Fitting an antibody to a thioredoxin family protein

A tryptophan sits in a loop of this thioredoxin family protein from Anaerofustis, just ahead of the family's characteristic pair of cysteines. It marks one end of a site that runs across loops and a short helix to a set of strands. Every structure and change in binding described here is a computed prediction, not a measurement.

The target: MKEDLNIIILTTNWCPHCRKMERVLDNLGVKYKNYDIYKNSEITNKYPLLKLPTTYFLKGEEVVFLIKGTKEEKEVKSLIDKYFV

The starting antibody Fv: VH: DVQLQESGPSLVKPSQTLSLTCSVTGDSKSGSKISWIRKFPGNRLEYMGYVVPPGITEYNPSLKSRISITRDTSKNQYYLDLNSVTTEDTATYYCANYNKGYWGQGTLVTVSA VL: DIVLTQSPATLSVTPGNSVSLSCRASQSIYILLHWYQQKSHESPRLLIKYLSLRQSGIPSRFRGRGRGTRFRLSINSVETEDFGMYFCQQVLDTPYTFGGGTKLEIK

Modelled complex:
Amino acid sequence: MKEDLNIIILTTNWCPHCRKMERVLDNLGVKYKNYDIYKNSEITNKYPLLKLPTTYFLKGEEVVFLIKGTKEEKEVKSLIDKYFV
Amino acid sequence: DVQLQESGPSLVKPSQTLSLTCSVTGDSKSGSKISWIRKFPGNRLEYMGYVVPPGITEYNPSLKSRISITRDTSKNQYYLDLNSVTTEDTATYYCANYNKGYWGQGTLVTVSA
Amino acid sequence: DIVLTQSPATLSVTPGNSVSLSCRASQSIYILLHWYQQKSHESPRLLIKYLSLRQSGIPSRFRGRGRGTRFRLSINSVETEDFGMYFCQQVLDTPYTFGGGTKLEIK
């Protein structure tokens, strides 16, 4: 288990790319929190939506990197390994 | 809450580098996005670019060869550098906190020989 | 670049009446639109982000609606403090372009 890795994904309920990115994260076996920006509007004050979806990779409260939109499973794993190993 | 203040020269000569500082006071937590926007004579707004933690930037493609946005988190300051300016770069320059939509008061920069 | 076209350029209204300001995008931007107000001698103020998320301190008479390429900012029962410039901004992709603005003025 990677210590300190927290993943937040900002989504809307109708967004196909949001579902695609969630599947990527699920396939990698990582835990993440999904925030629908209309159900949790305050989240955008701290973590802005830059594209649908936007995924933040955190160490504690620190943003280490983020992904705008979707990326393929292999690429996401490479980024996690680069910054959280 | 968050306050932003732009500072730098009000007059820059053509071909030089325009350098501005945005000083941010108040709590600037993780995830904050600082943008630079300019307003030309005639009230047209142009988005220039942003920086977000841990230093990720994205620039207006029309400026990409000449623009740099950087930050110093220890001073809570953000910097705009625009190289090779011409008189067409005369504008009021704003820094803004994208997350909450607070803008600085703006600083007029005139590019003139 | 994504072009935003705001109309009308000027909208005259008597306080107490309701208005609707238009913003049209040259391509779909989904819900990724912000609305700003700029009063004379002030910096722009964010009213609404991501189509309909009203910012803290913004009265409920301001409402954003639309999707895709056609957007409107509604102001119910305009108050004298509401006069000024209104800008839309798309936040789908860089550059995050602005519309040309609508001036809301007293009739």

Binder residues carry HC for heavy chain or LC for light chain, while residues without a prefix are the target's. Numbering is sequential along each chain. At the start, the LC covers W14, I37, Y38 and the helix around T44, and the HC covers P48, L50, L66 and K68. Each variant is compared with the baseline, the best design so far.

What's the verdict on HC Y50T with LC K49Q/Y96W? Very unfavourable, with much weaker predicted binding. HC Y50 in CDR-H2 normally hydrogen bonds to K68, the framework residue LC K49 bonds to T44 and N45, and LC Y96 grazes L50. The variant has no reliable pose. Disturbing polar anchors on both chains may be too much, but no single mutation can be blamed.

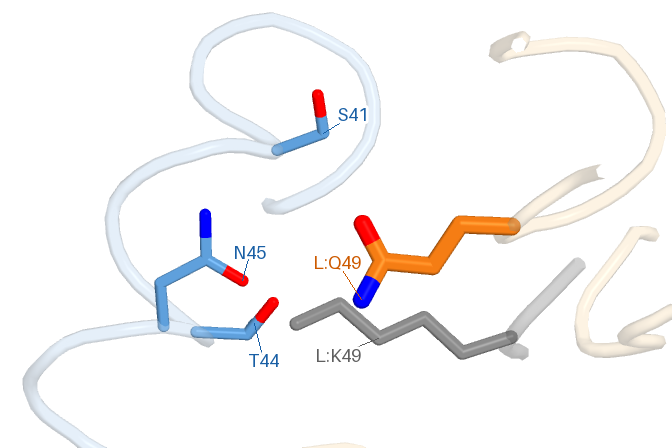
LC K49Q beside S41, T44 and N45, with the old side chain gray, the new one orange and target residues blue. Dashes in these pictures mark polar contacts in a single prediction; a bond that most other predictions lack is treated as absent in the text.

Is LC T94D a help, a hindrance, or neither? Neither, really, in the prediction. This CDR-L3 threonine has no lasting contact, and aspartate adds a salt bridge to K68. That lysine already pairs with HC E58, which may leave little to gain. The baseline stays.

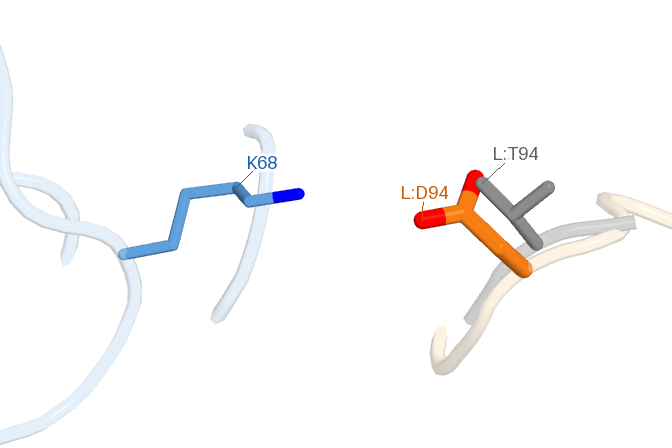
LC T94D beside K68.

Does HC S30K/E58A with LC Y50F bring stronger binding? No, predicted binding roughly matches the baseline. HC E58A gives up the K68 salt bridge, and HC S30K loses a faint touch on K46. In CDR-L2, phenylalanine keeps the contacts of LC Y50 with I37 and T44 and reaches S41, but the hydrogen bonds to Y38 and L49 go, as does LC packing against W14. The contacts don't explain why this costs so little.

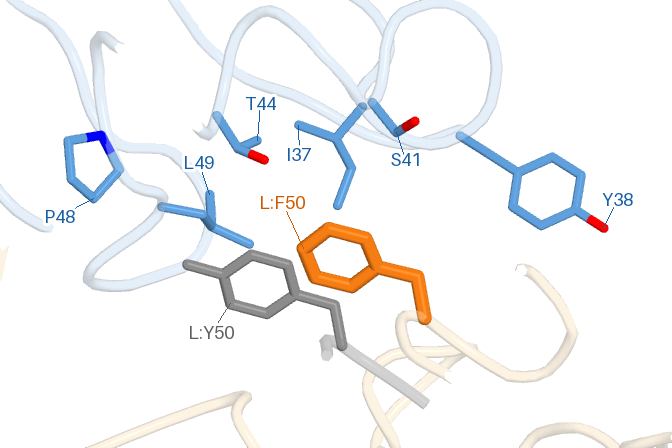
LC Y50F among I37, Y38, S41, T44 and L49.

Does HC S30R/G31A/P54V weaken binding? Yes, the predicted loss is large. The original CDR-H1 residues only brush K46, and HC P54 in CDR-H2 brushes V63 and V64, yet the variant cannot be placed with confidence. Replacing glycine and proline can reshape loops, which may matter more than those light contacts.

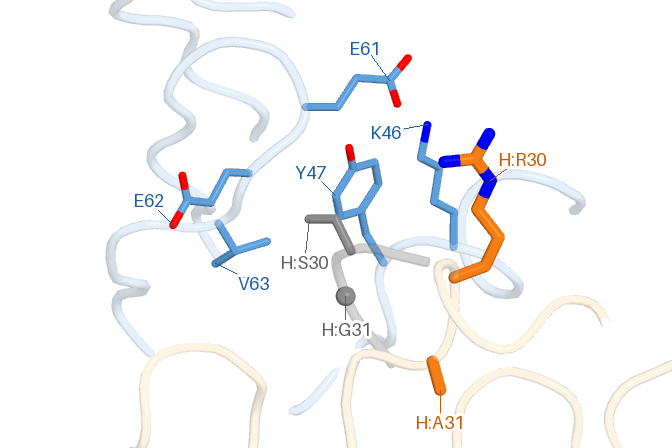
HC S30R/G31A laid onto the baseline's pose, near K46, Y47, E61, E62 and V63.

Is binding diminished in the variant HC S30K/P53M with LC Y30E? No, it is predicted to be about the same. HC M53 settles against V63, while LC E30 trades tyrosine's packing against W14 for a hydrogen bond to the L52 backbone. LC I31 also reaches L52, but HC K30 finds no steady partner and CDR-H2 loses contacts with L66 and K68. Gains and losses seem to cancel, and the baseline is kept.

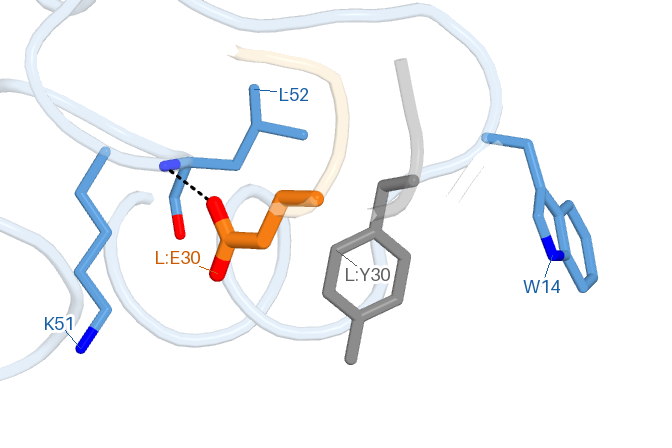
LC Y30E near W14, K51 and L52.

What's the verdict on LC I31W? Unfavourable, with weaker predicted binding. This CDR-L1 isoleucine lies against both W14 and Y38, whereas tryptophan keeps only W14. A broad, rigid ring probably fits poorly between the two aromatics.

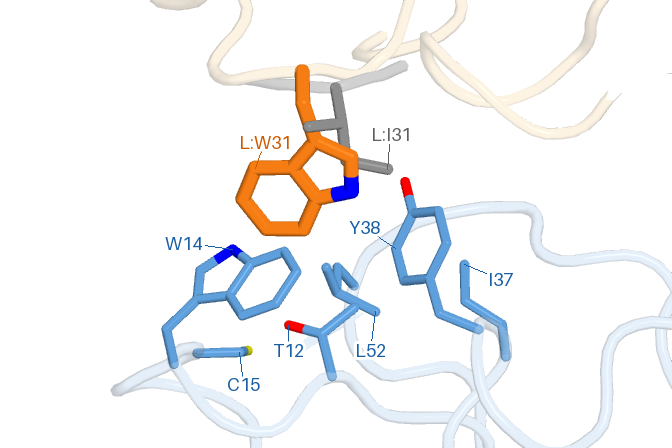
LC I31W near W14, I37, Y38 and L52.

Does HC S30T/P53T with LC Y50E help, hinder, or do neither? It is predicted to be a major hindrance, and no dependable pose emerges. The original HC residues only skim K46 and V63, but LC Y50 lies against I37, T44 and L49. Glutamate would put a charge on that largely nonpolar patch, a plausible cause, though the HC mutations may contribute.

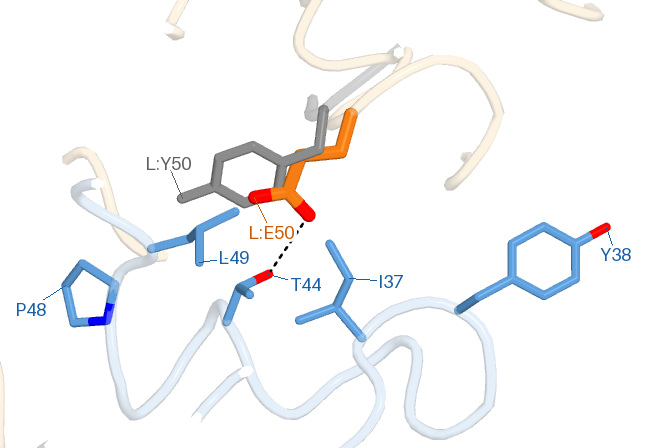
LC Y50E among I37, Y38, T44, P48 and L49.

Does LC Y30H bring stronger binding than the baseline's? Yes, stronger binding is predicted. Histidine keeps a ring against W14, LC L32 joins it there, and LC S52 gains a hydrogen bond to Y38. The backbone bond from LC Y50 to Y38 and the LC L53 contact with S41 are lost. The smaller ring may let neighbouring residues settle differently. This becomes the baseline.

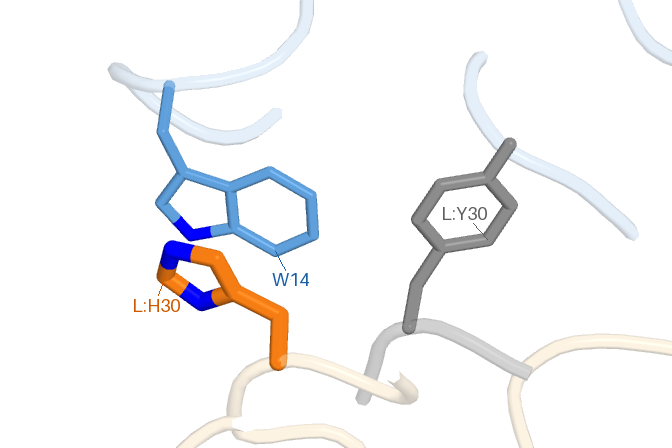
LC Y30H beside W14.

Does LC L32P/Y50K/D93G weaken binding? Yes, sharply, in a prediction that yields no trustworthy pose. In the baseline, LC L32 rests against W14 and L52, LC Y50 against I37 and T44, and LC D93 just reaches K51. A charge again replaces the ring at LC 50, though the new proline and glycine could also distort their loops.

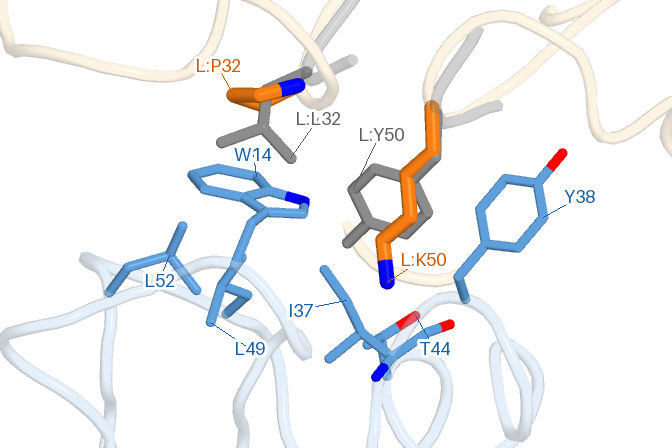
LC L32P/Y50K laid onto the baseline's pose, near W14, I37, Y38, T44, L49 and L52.

Is binding diminished by HC S30P? No, the prediction leaves it undiminished, but no better. Proline meets K46 and E61, where serine has no steady contact. Touching these flexible, charged side chains seems to be worth little.

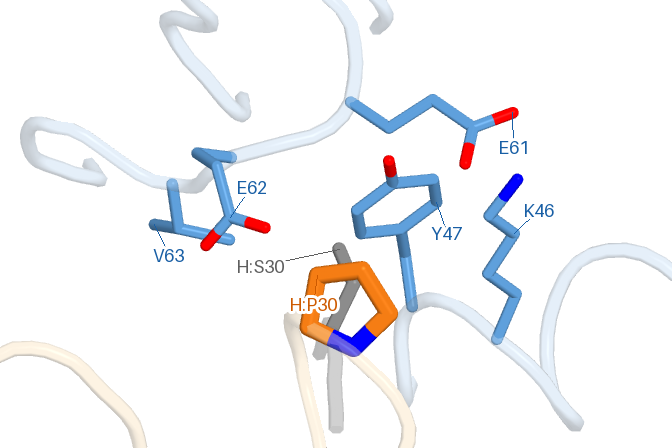
HC S30P near K46, Y47, E61, E62 and V63.

What's the verdict on LC I31K/L53I/Y96R? Favourable: predicted binding improves. LC K31 keeps both W14 and Y38, presumably because its slender chain can lie along aromatic rings. LC I53 holds Y38 and adds S41, and LC R96 preserves tyrosine's hydrogen bond to the L50 backbone. LC Y50 regains its bonds to Y38 and L49 and HC P54 meets F65, although some contacts with W14, Y38 and N45 fade. The mutations share the credit and enter the baseline together.

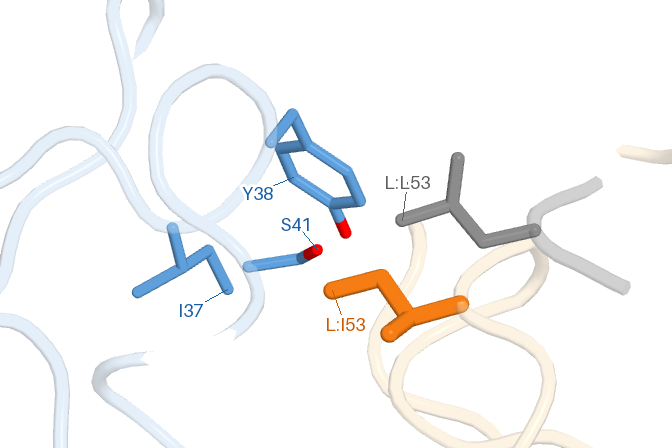
LC L53I beside I37, Y38 and S41.

Is HC G31S/I56Q with LC H30Y a help, a hindrance, or neither? Neither, by the prediction. HC Q56 rests against L66 as isoleucine does, the restored LC Y30 still meets W14, and HC S31 loses only glancing contacts with K46 and P48. Histidine's earlier advantage may depend on its surroundings or be masked here. The baseline keeps it.

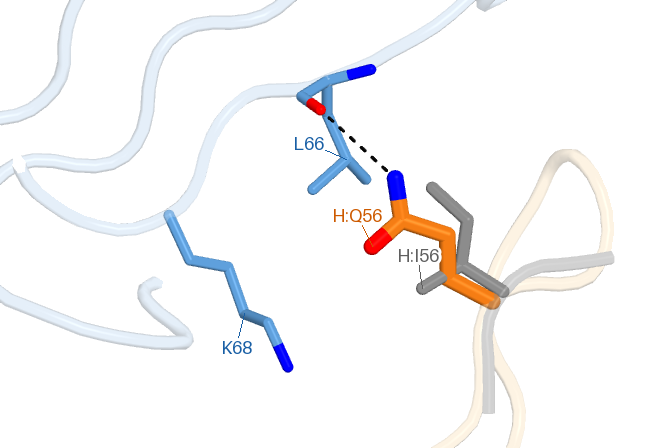
HC I56Q beside L66 and K68.

Does HC S30K/P54Y/Y98S bring stronger binding? No, predicted binding weakens. HC K30 loses serine's hydrogen bond to the E61 backbone, and HC Y54 meets V63 and L66 instead of V64 and F65. In CDR-H3, HC Y98S removes a ring from P48. LC L32 returns to W14, but that apparently cannot offset the losses.

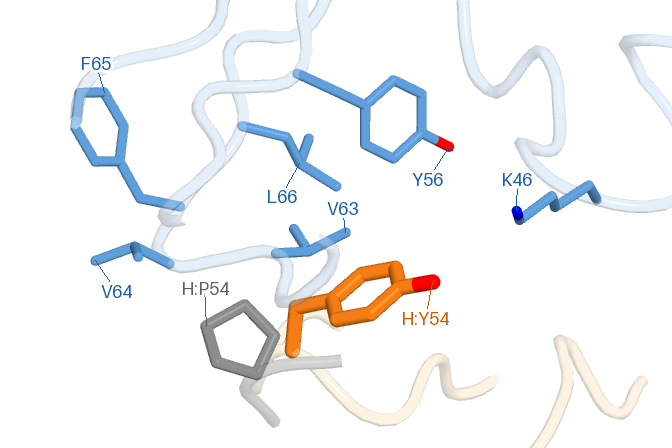
HC P54Y near V63, V64, F65 and L66.

Does HC S30P weaken binding on this newer baseline? No, predicted binding looks unaffected. Proline gives up the hydrogen bond to E61 and only grazes K46, E61 and E62. The position seems peripheral, and serine stays.

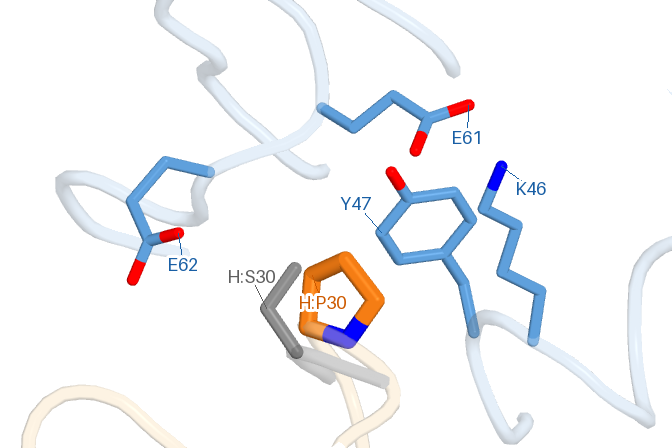
HC S30P near K46, Y47, E61 and E62.

Is binding diminished in the HC P53V variant? Yes, greatly, according to the prediction. Valine sits more firmly against V63 than proline does, and the LC gains hydrogen bonds to Y38 and L49. However, HC Y50 loses K68, HC P54 loses F65, and LC Y50 loses its bond to L49. Methionine was tolerated here and threonine appeared in a much weaker variant, so branching next to the backbone may be what unsettles CDR-H2.

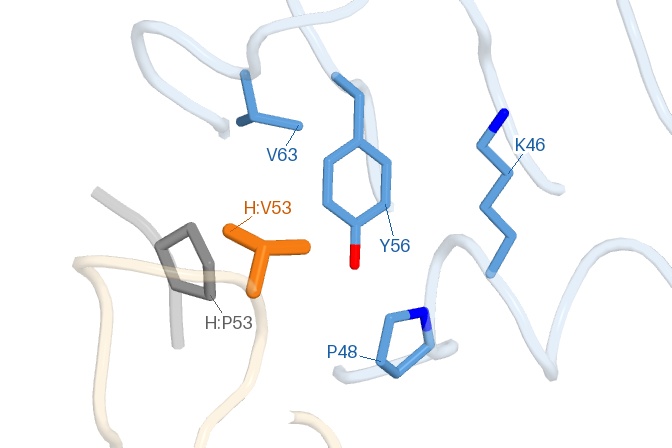
HC P53V near K46, P48, Y56 and V63.

What's the verdict on HC K33I/V52A with LC V91A? Favourable, with stronger predicted binding. HC I33 in CDR-H1 covers P48 and L50 as lysine does, but without a charge on that nonpolar surface. HC A52 leaves L50 and skims L66, while LC A91 just reaches L50. HC P53 now rests against V63 and HC P54 reaches Y83, so the smaller side chains may let the loop sit closer. The set becomes the baseline, with no mutation's share isolated.

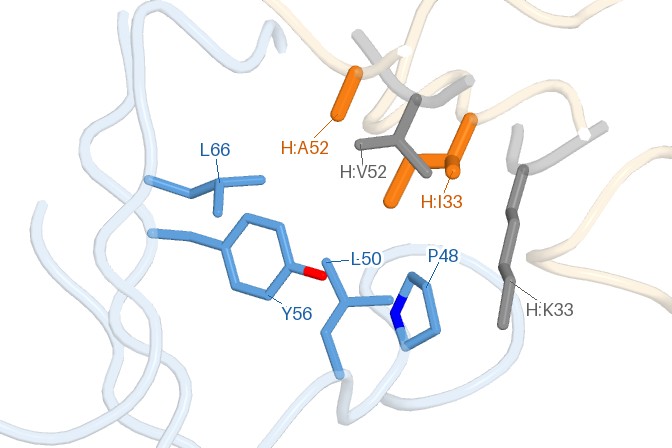
HC K33I/V52A near P48, L50, Y56 and L66.

Does HC G31A help, hinder, or do neither? Neither, really: predicted binding holds level. The added methyl firms up a faint contact with V63, but is not carried forward. Its harmlessness here hints that other mutations caused the earlier loss with HC S30R/G31A/P54V.

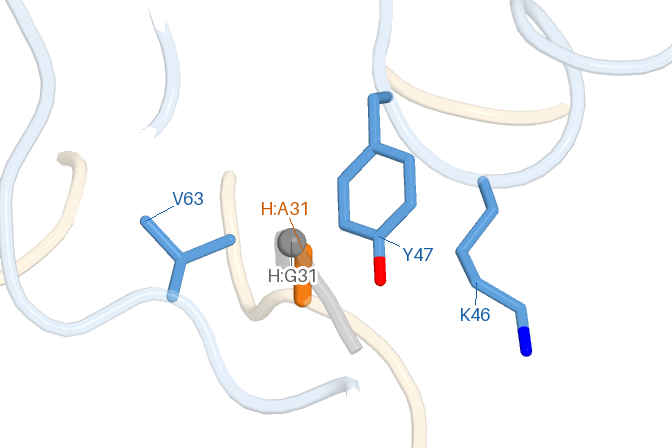
HC G31A near K46, Y47 and V63.

Does HC P54L bring stronger binding than the baseline's? No, predicted binding weakens greatly. Leucine meets F65 and Y83 just as proline does, so the contacts don't explain it. Valine and tyrosine here also appeared in weaker variants, suggesting that proline matters for the loop's shape.

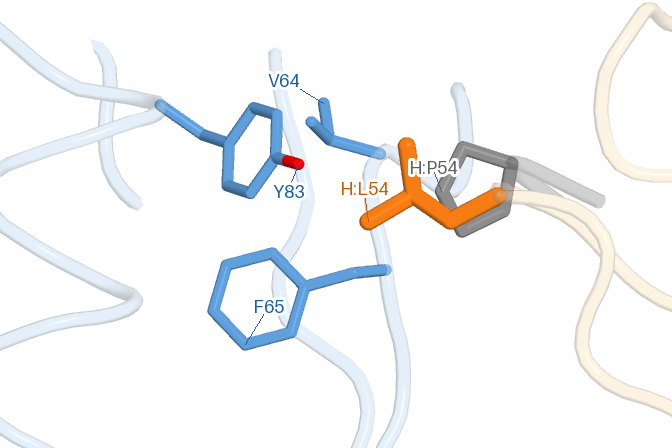
HC P54L beside V64, F65 and Y83.

The best design carries HC K33I/V52A and LC Y30H/I31K/L53I/V91A/Y96R. It has a confidently modelled interface and is predicted to bind far better than the start.

Its sequence: VH: DVQLQESGPSLVKPSQTLSLTCSVTGDSKSGSIISWIRKFPGNRLEYMGYVAPPGITEYNPSLKSRISITRDTSKNQYYLDLNSVTTEDTATYYCANYNKGYWGQGTLVTVSA VL: DIVLTQSPATLSVTPGNSVSLSCRASQSIHKLLHWYQQKSHESPRLLIKYLSIRQSGIPSRFRGRGRGTRFRLSINSVETEDFGMYFCQQALDTPRTFGGGTKLEIK

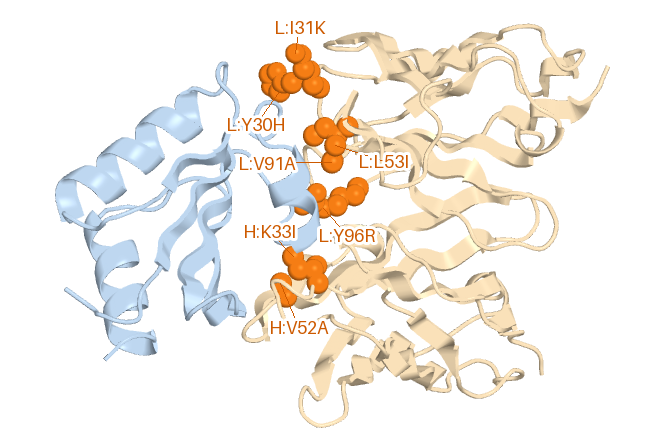
The final complex, with the target pale blue, the binder pale orange and side chains that differ from the start as orange spheres.

The predictions favour a binder that spans this whole site. Around W14 and Y38, they favour a compact ring at LC 30 and a slender chain at LC 31, where tryptophan does worse. The I37, T44 and L49 patch suits an aromatic at LC 50, and variants with either charge there fare badly. P48 and L50 suit nonpolar cover from HC I33 and HC Y98, with a small residue at HC 52 alongside.

The best design also keeps hydrogen bonds from LC K49 to T44 and N45, from HC N99 to the K46 backbone, and from LC R96 to the L50 backbone, although that arginine sits close to the like charge of K68. HC Y50 and HC E58 pair with K68, and another acid there brings no predicted gain, nor do extra contacts from HC 30 or HC 31. Along V63, F65 and Y83, the predictions favour keeping HC P53 and HC P54, and above all avoiding valine at the first and leucine at the second.